# A nanobody against a bacterial DUF1788 domain-containing protein

The target, a DUF1788 domain-containing protein: MSDWKRRLTQDLEPVLMADDPRPQISAYHDMPYAIFRYLPEHEFAVRQEVALLRTRLEQAGKRVTVISLARCLQEAFAREGLSMKRIMQAEKRTGTDRMVATVHGILSHRQPLDDLVAEHMPAEADPRRDVVFITRAGALFPFYRTSSLLEQLKGKVHVPSVLFYPGELDGAAGLRFMGVLDAEHNYRPKIF

The starting nanobody, numbered sequentially: EVQLLESGGGEVQPGGSLRLSCAASGFTVSDYDMHWYRQAPGKQREWVSTINEFGFTFYAESVKGRFTISRDNAKNTLYLQMSSLRAEDTAVYYCARDSPDGVDEPVWGQGTLVTVKP

Predicted structure:
């Protein structure tokens, strides 16, 4: 059994199956989320196993909501009346750094990503029944840091949630997004 | 009909170079995350490289600095420029189109064989 598959099925799954997963994933009451990290090279295999995990959790009586960050990004662009063509045209004219800053500004201020994620959280949420999977974090590169998303979600998420993170582990609590960015070491949620 | 057709494989000496092509039909390559994967005999298929819809590129550590992914929107074609080839690069190389939201299965090509002979 591969390392990531063992961590998913033997470490994370039993936590999510518990009557109340929150104490096992975070020491912080208003941050009931965990990180499941995997190398980007395993993305498609991880997606398949996460779909199976969702099925097993639902068979055990949990309600699993999947929130795709790629879809949230597309939604933010749509609300701003932007298309990929217009974004790429702006890049040709002003350069990549300016385009990245513009998209970051949209996700931080005009169509805040944390608000979009919160809109997709389950209605009448029950932390003993509901589990949320936040997926496709790679779509945020390089526009928005996942650490910032988790911080902005503080107080907005009331059910056990898992962020599926494509990156490399660096030390005990550090993560290197997509294997490209310098490691961030201040992740407070449990990293599986 | 969405289709991916790889070409450009062949035999090459260690240290040599090849350029793989993946001709796409039924969709526009620049609208999707596009990937190269490879599968050596008796091994699992492994990720090689990605170019996302914004044009950012990512590489497996084993190929970083030696391989370059690119695309040509006028030809609707994905490329993998391989240099400094090694025996361990011998594999069938596949291109793949990712799903827009990560829910559906990727679309795979049929593959092209690269053989690095000693």
């Amino acid at each position: 059994m591969s390392d990531w598959k063992r961590r998913l099925t033997q470490d994370l799954e039993p936590v999510l199956m518990a009557d109340d997963p929150r104490p096992q994933i975070s020491a912080y009451h208003d941050m009931p989320y965990a990180i499941f990290r995997y190398l980007p090279e395993h993305e498609f295999a991880v997606r398949q196993e996460v779909a199976l995990l969702r099925t097993r959790l639902e068979q055990a009586g949990k309600r699993v909501t999947v929130i795709s960050l790629a879809r949230c990004l597309q939604e933010a662009f749509a609300r701003e009346g932007l298309s990929m063509k217009r974004i790429m045209q702006a890049e040709k004219r002003t350069g990549t750094d300016r385009m990245v800053a513009t998209v970051h500004g949209i996700l931080s201020h005009r169509q805040p990503l944390d608000d979009l994620v919160a809109e997709h959280m389950p209605a009448e949420a029950d932390p003993r029944r509901d589990v949320v999977f936040i997926t496709r974090a790679g779509a945020l590169f390089p526009f928005y840091r996942t650490s910032s998303l988790l911080e902005q979600l503080k107080g907005k998420v009331h059910v056990p949630s898992v962020l599926f993170y494509p990156g490399e582990l660096d030390g005990a609590a550090g993560l290197r997004f997509m294997g490209v960015l310098d490691a961030e070491h201040n992740y407070r949620p449990k990293i599986f | 009909e969405v289709q991916l057709l790889e070409s450009g494989g062949g035999e090459v000496q260690p240290g040599g170079s090849l350029r793989l092509s993946c001709a796409a039909s039924g969709f526009t390559v620049s609208d999707y995350d596009m990937h190269w994967y490879r599968q050596a005999p008796g091994k699992q298929r492994e990720w090689v490289s990605t170019i996302n819809e914004f044009g950012f590129t990512f590489y497996a550590e084993s190929v970083k600095g030696r391989f370059t992914i690119s695309r040509d929107n006028a030809k609707n074609t994905l490329y993998l420029q391989m240099s400094s080839l090694r025996a361990e690069d011998t594999a069938v190389y596949y291109c793949a189109r990712d799903s827009p939201d990560g829910v559906d299965e990727p679309v795979w090509g049929q593959g092209t064989l690269v053989t690095v002979k000693p």

All structures and changes in binding described here were computed predictions, not measurements.

## The CDR3 loop

The V103I variant of the binder was predicted to gain affinity. In CDR3, Val103 had only grazed target Arg71, whereas Ile103 lay against Val50 and Ala51 on a target helix. The larger aliphatic side chain probably suited this nonpolar patch, and binder Pro100 also gained a backbone hydrogen bond to target Ser68. This design became the template, the basis for further replacements.

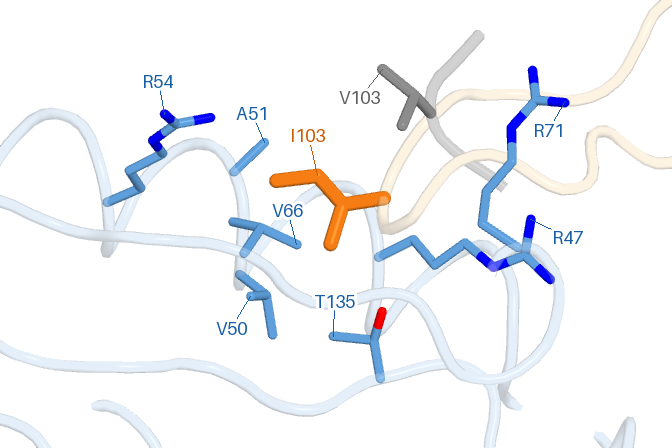
V103I near target Val50, Ala51 and Arg71, with the old side chain gray, the new one orange and target residues blue. Dashes in these pictures mark polar contacts in a single prediction; only those that persist from model to model count as bonds in the text.

I103V/E105R produced weaker predicted binding. The restored valine lost target Val50 and Ala51, while Arg105 gave up the hydrogen bond from binder Glu105 to target Gln48. Undoing the isoleucine may have been enough to explain the decline, so the arginine's share was unclear.

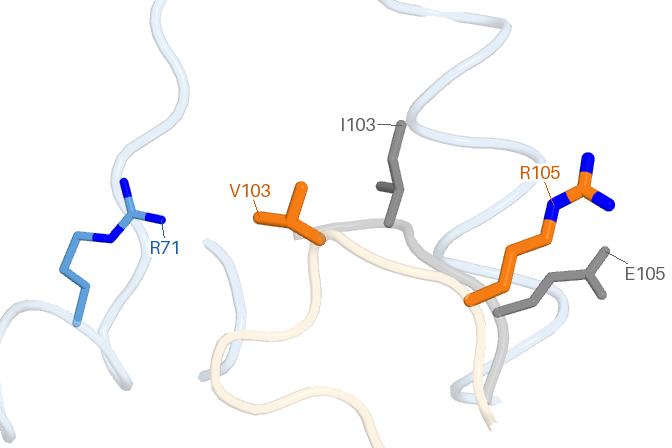
I103V/E105R with target Arg71, the old binder overlaid on the new pose.

Modelled binding after G102S was weaker. Binder Gly102 had made a backbone hydrogen bond to target Thr135, which serine merely brushed, and neighboring Ile103 left its nonpolar patch. Even a small side chain seemed to disturb the seating of the loop, and the template kept glycine.

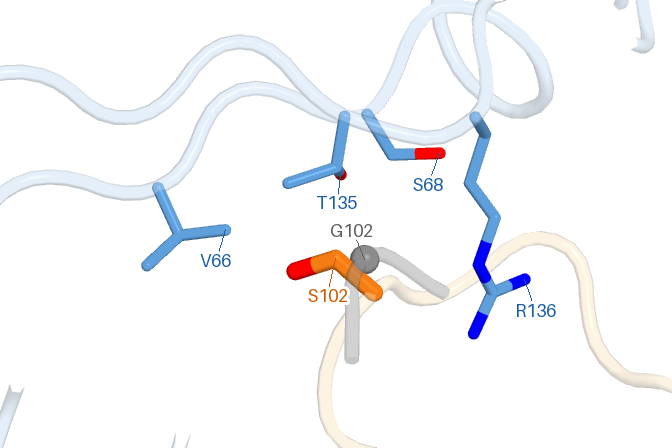
G102S among target Val66, Ser68, Thr135 and Arg136.

The computed effect of S99T/P100L/D101E was strongly favorable. These CDR3 positions retained their backbone hydrogen bonds to target Ser68 and Arg136, and Glu101 preserved the salt bridge to target Arg71. Binder Leu100 added packing against target Ala70, while Ile103 reached target Val66. Fuller packing around preserved polar contacts may have helped, although no single replacement could be credited. All three entered the template.

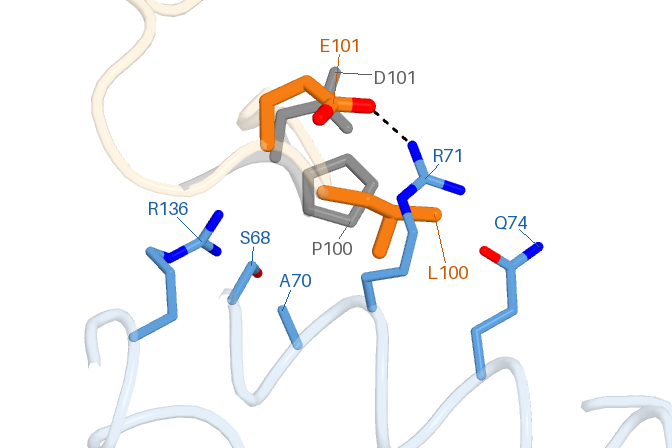
P100L/D101E beside target Ser68, Ala70, Arg71, Gln74 and Arg136.

## CDR2 and its neighboring loops

S30Y/E53M/G102S weakened predicted binding. Tyr30 in CDR1 remained marginal to the interface, and Met53 in CDR2 rested against target Met84 as glutamate had. Binder Ser102 hydrogen-bonded to target Thr135, but Ile103 lost target Val50 and Val66. Given its earlier effect alone, serine was the likeliest cause.

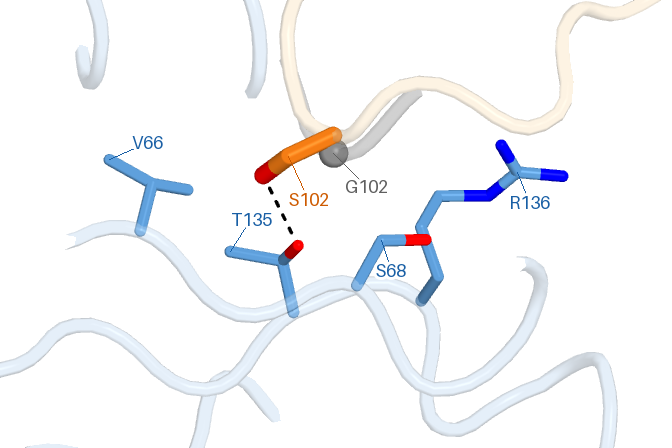
G102S with target Val66, Ser68, Thr135 and Arg136.

In the modelled complex, E53T was roughly affinity-neutral. Threonine, like glutamate, leaned on target Met84, suggesting that this contact needed neither a negative charge nor a long side chain. The template retained Glu53.

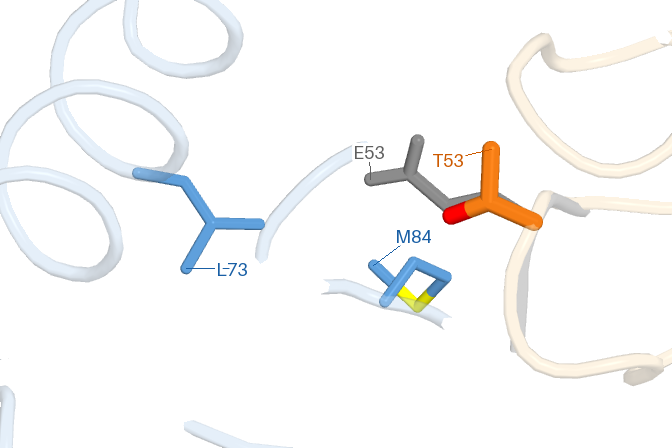
E53T beside target Leu73 and Met84.

The D104E variant was predicted to keep about the same affinity. This CDR3 position hydrogen-bonded to target Arg47 through the backbone before and after, so lengthening the side chain presumably mattered little. The replacement was not carried forward.

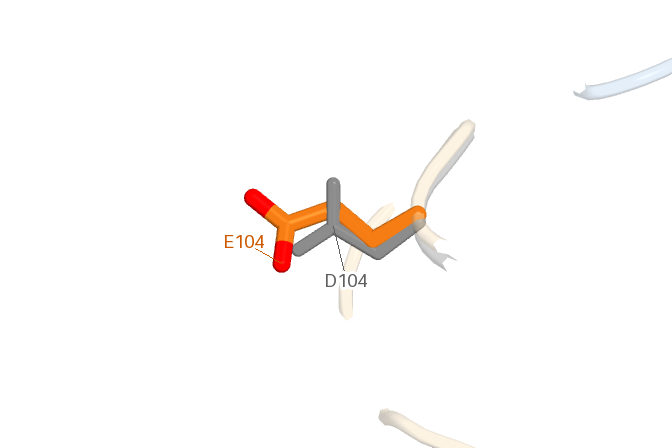
D104E, with no target residue near enough to be drawn.

F56W/I103P produced far weaker predicted binding. Phe56 in CDR2 had nestled against target Thr96, Phe141 and Pro142, and binder Ile103 against target Val50, Ala51 and Val66. The new design could not be placed reliably on the target, so its contacts were unknown. Tryptophan's bulk or proline's backbone constraint could have been responsible.

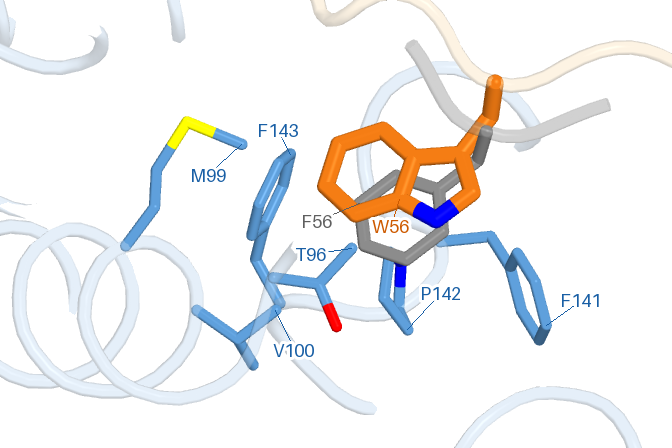
F56W among target Thr96, Met99, Phe141, Pro142 and Phe143.

Computed binding after N52Y/F58M/L100P was about the same, and the template stood. In CDR2, Asn52 had skimmed target Phe141, and Phe58 had packed against target Phe141 and Met178, yet neither new residue held a steady contact. Binder Pro100 retained leucine's partners. Unless the effects offset one another, neither Phe58 nor Leu100 was essential to the binder.

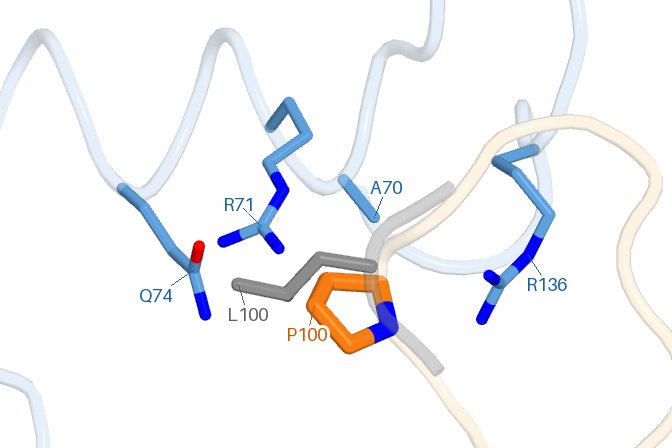
L100P beside target Ala70, Arg71, Gln74 and Arg136.

The predicted effect of F58Y/D104E was unfavorable. Binder Tyr58 kept target Phe141 but lost Met178, while Glu104 preserved the backbone bond to target Arg47. Because D104E alone had been neutral, suspicion fell on tyrosine. Methionine had apparently been tolerated here, so adding a hydroxyl beside a nonpolar surface may have mattered more than losing packing.

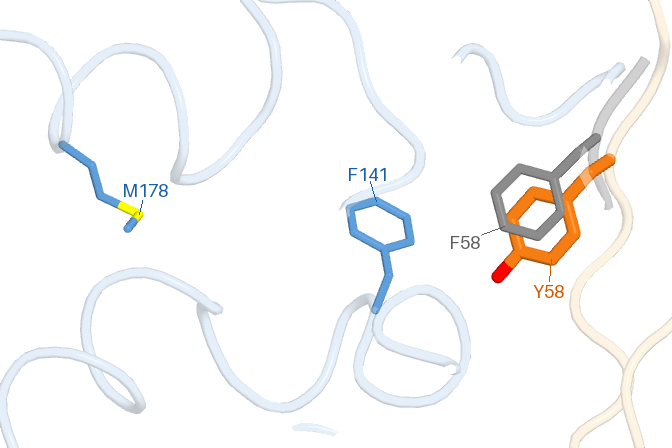
F58Y beside target Phe141 and Met178.

F56Y greatly weakened modelled binding. Tyrosine still touched target Thr96, Phe141 and Pro142, so its own contacts did not explain the drop. Farther away, binder Asp98 and Glu101 lost polar bonds to target Arg136, although binder Asp33 gained one. One possibility was that the largely hydrophobic site accommodated a hydroxyl poorly.

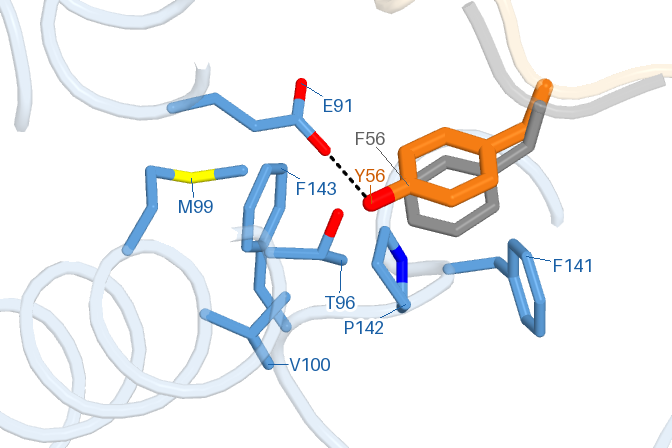
F56Y among target Glu91, Thr96, Phe141 and Pro142.

## Along the target's Phe44 to Arg54 stretch

In the predicted complex, P106L was a strongly affinity-reducing replacement. Both residues, near the end of CDR3, contacted target Phe44, but with leucine present, binder His35 and Asp98 lost that ring. Proline's compact, constrained shape probably helped several binder residues gather around it.

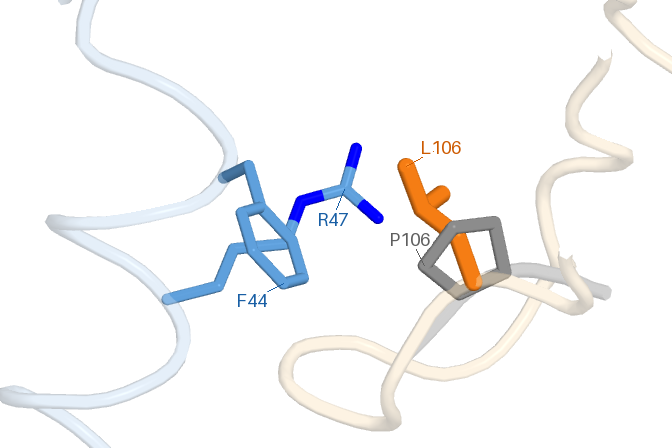
P106L beside target Phe44 and Arg47.

The G102Y/I103Q/P106A variant lost much of its predicted affinity. Binder Tyr102 spread over target Arg47, Val50, Thr135 and Arg136 but lacked glycine's backbone hydrogen bond. Polar Gln103 abandoned the nonpolar patch, while Ala106 still met target Phe44. Other replacements at each position had already been unfavorable, so any of these could have contributed.

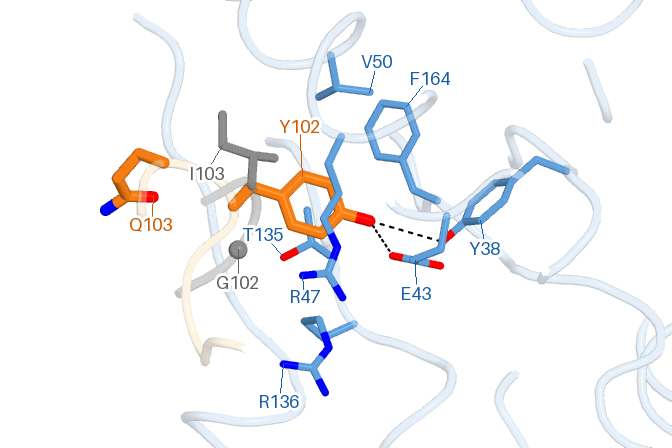
G102Y/I103Q near target Arg47, Val50, Thr135 and Arg136.

I103Y produced much weaker computed binding. Tyrosine retained target Ala51 and Val66, reached Arg47 and hydrogen-bonded to Arg54, but lost Val50. The added contacts did not compensate, suggesting that the patch suited a branched aliphatic group better than a large, flat ring.

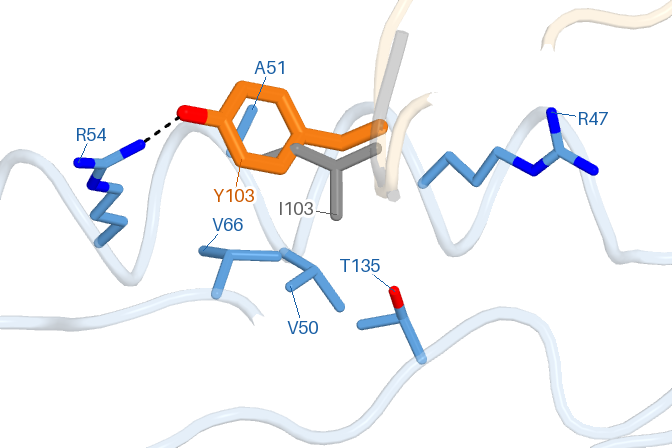
I103Y among target Arg47, Val50, Ala51, Arg54 and Val66.

Predicted binding after N52T/E105P was stronger, and both replacements entered the template. Binder Thr52 lacked asparagine's glancing contact with target Phe141, and Pro105 lost glutamate's hydrogen bond to target Gln48. Neither found a steady partner, although binder Phe56 gained target Phe143. The contacts explained little. Proline may have stiffened CDR3, but neither replacement was tested alone.

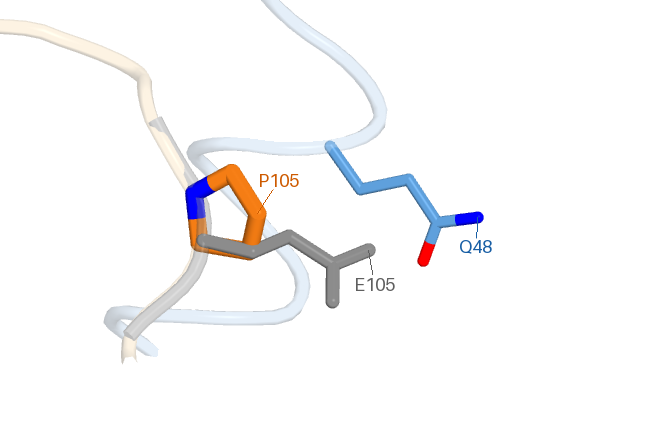
E105P near target Gln48.

## The whole interface

The best design combined N52T/S99T/P100L/D101E/V103I/E105P and was predicted to bind far better than the starting nanobody.

Its sequence: EVQLLESGGGEVQPGGSLRLSCAASGFTVSDYDMHWYRQAPGKQREWVSTITEFGFTFYAESVKGRFTISRDNAKNTLYLQMSSLRAEDTAVYYCARDTLEGIDPPVWGQGTLVTVKP

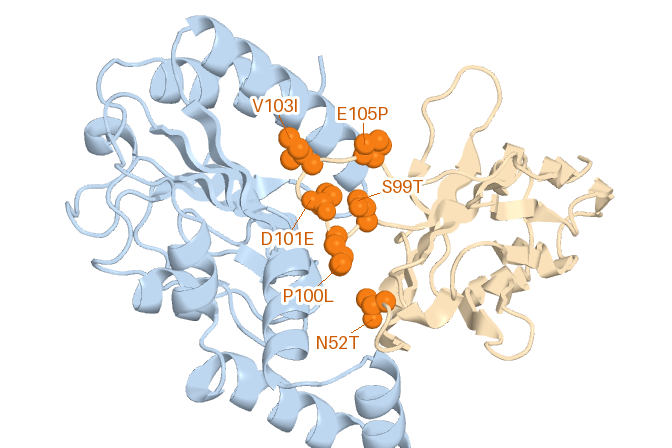
The final complex, with the target pale blue, the binder pale orange and side chains that differ from the start as orange spheres.

The predictions favored a binder that covered three nonpolar areas of the target. In CDR2, Phe54, which was never varied, lay against target helix residues including Leu73, Phe77 and Met84, while Phe56 and Phe58 extended that coverage around target Phe141. Binder Ile103 supplied a branched aliphatic group for target Val50, Ala51 and Val66. Binder Pro106 joined His35, Tyr37 and Trp108 around target Phe44.

CDR3 provided the polar anchors. Its acidic Asp98 paired with target Arg47 and Arg136, and its Glu101 with target Arg71. Binder positions 99 to 102 and 104 made backbone hydrogen bonds, with glycine preferred at 102.

On the binder, the predictions tolerated threonine at 53 and glutamate at 104, and did not require direct contact from 52 or 105. They argued against tyrosine at 56, at 103 and probably at 58, against a side chain at 102, and against leucine at 106, even where the new residue still touched the target.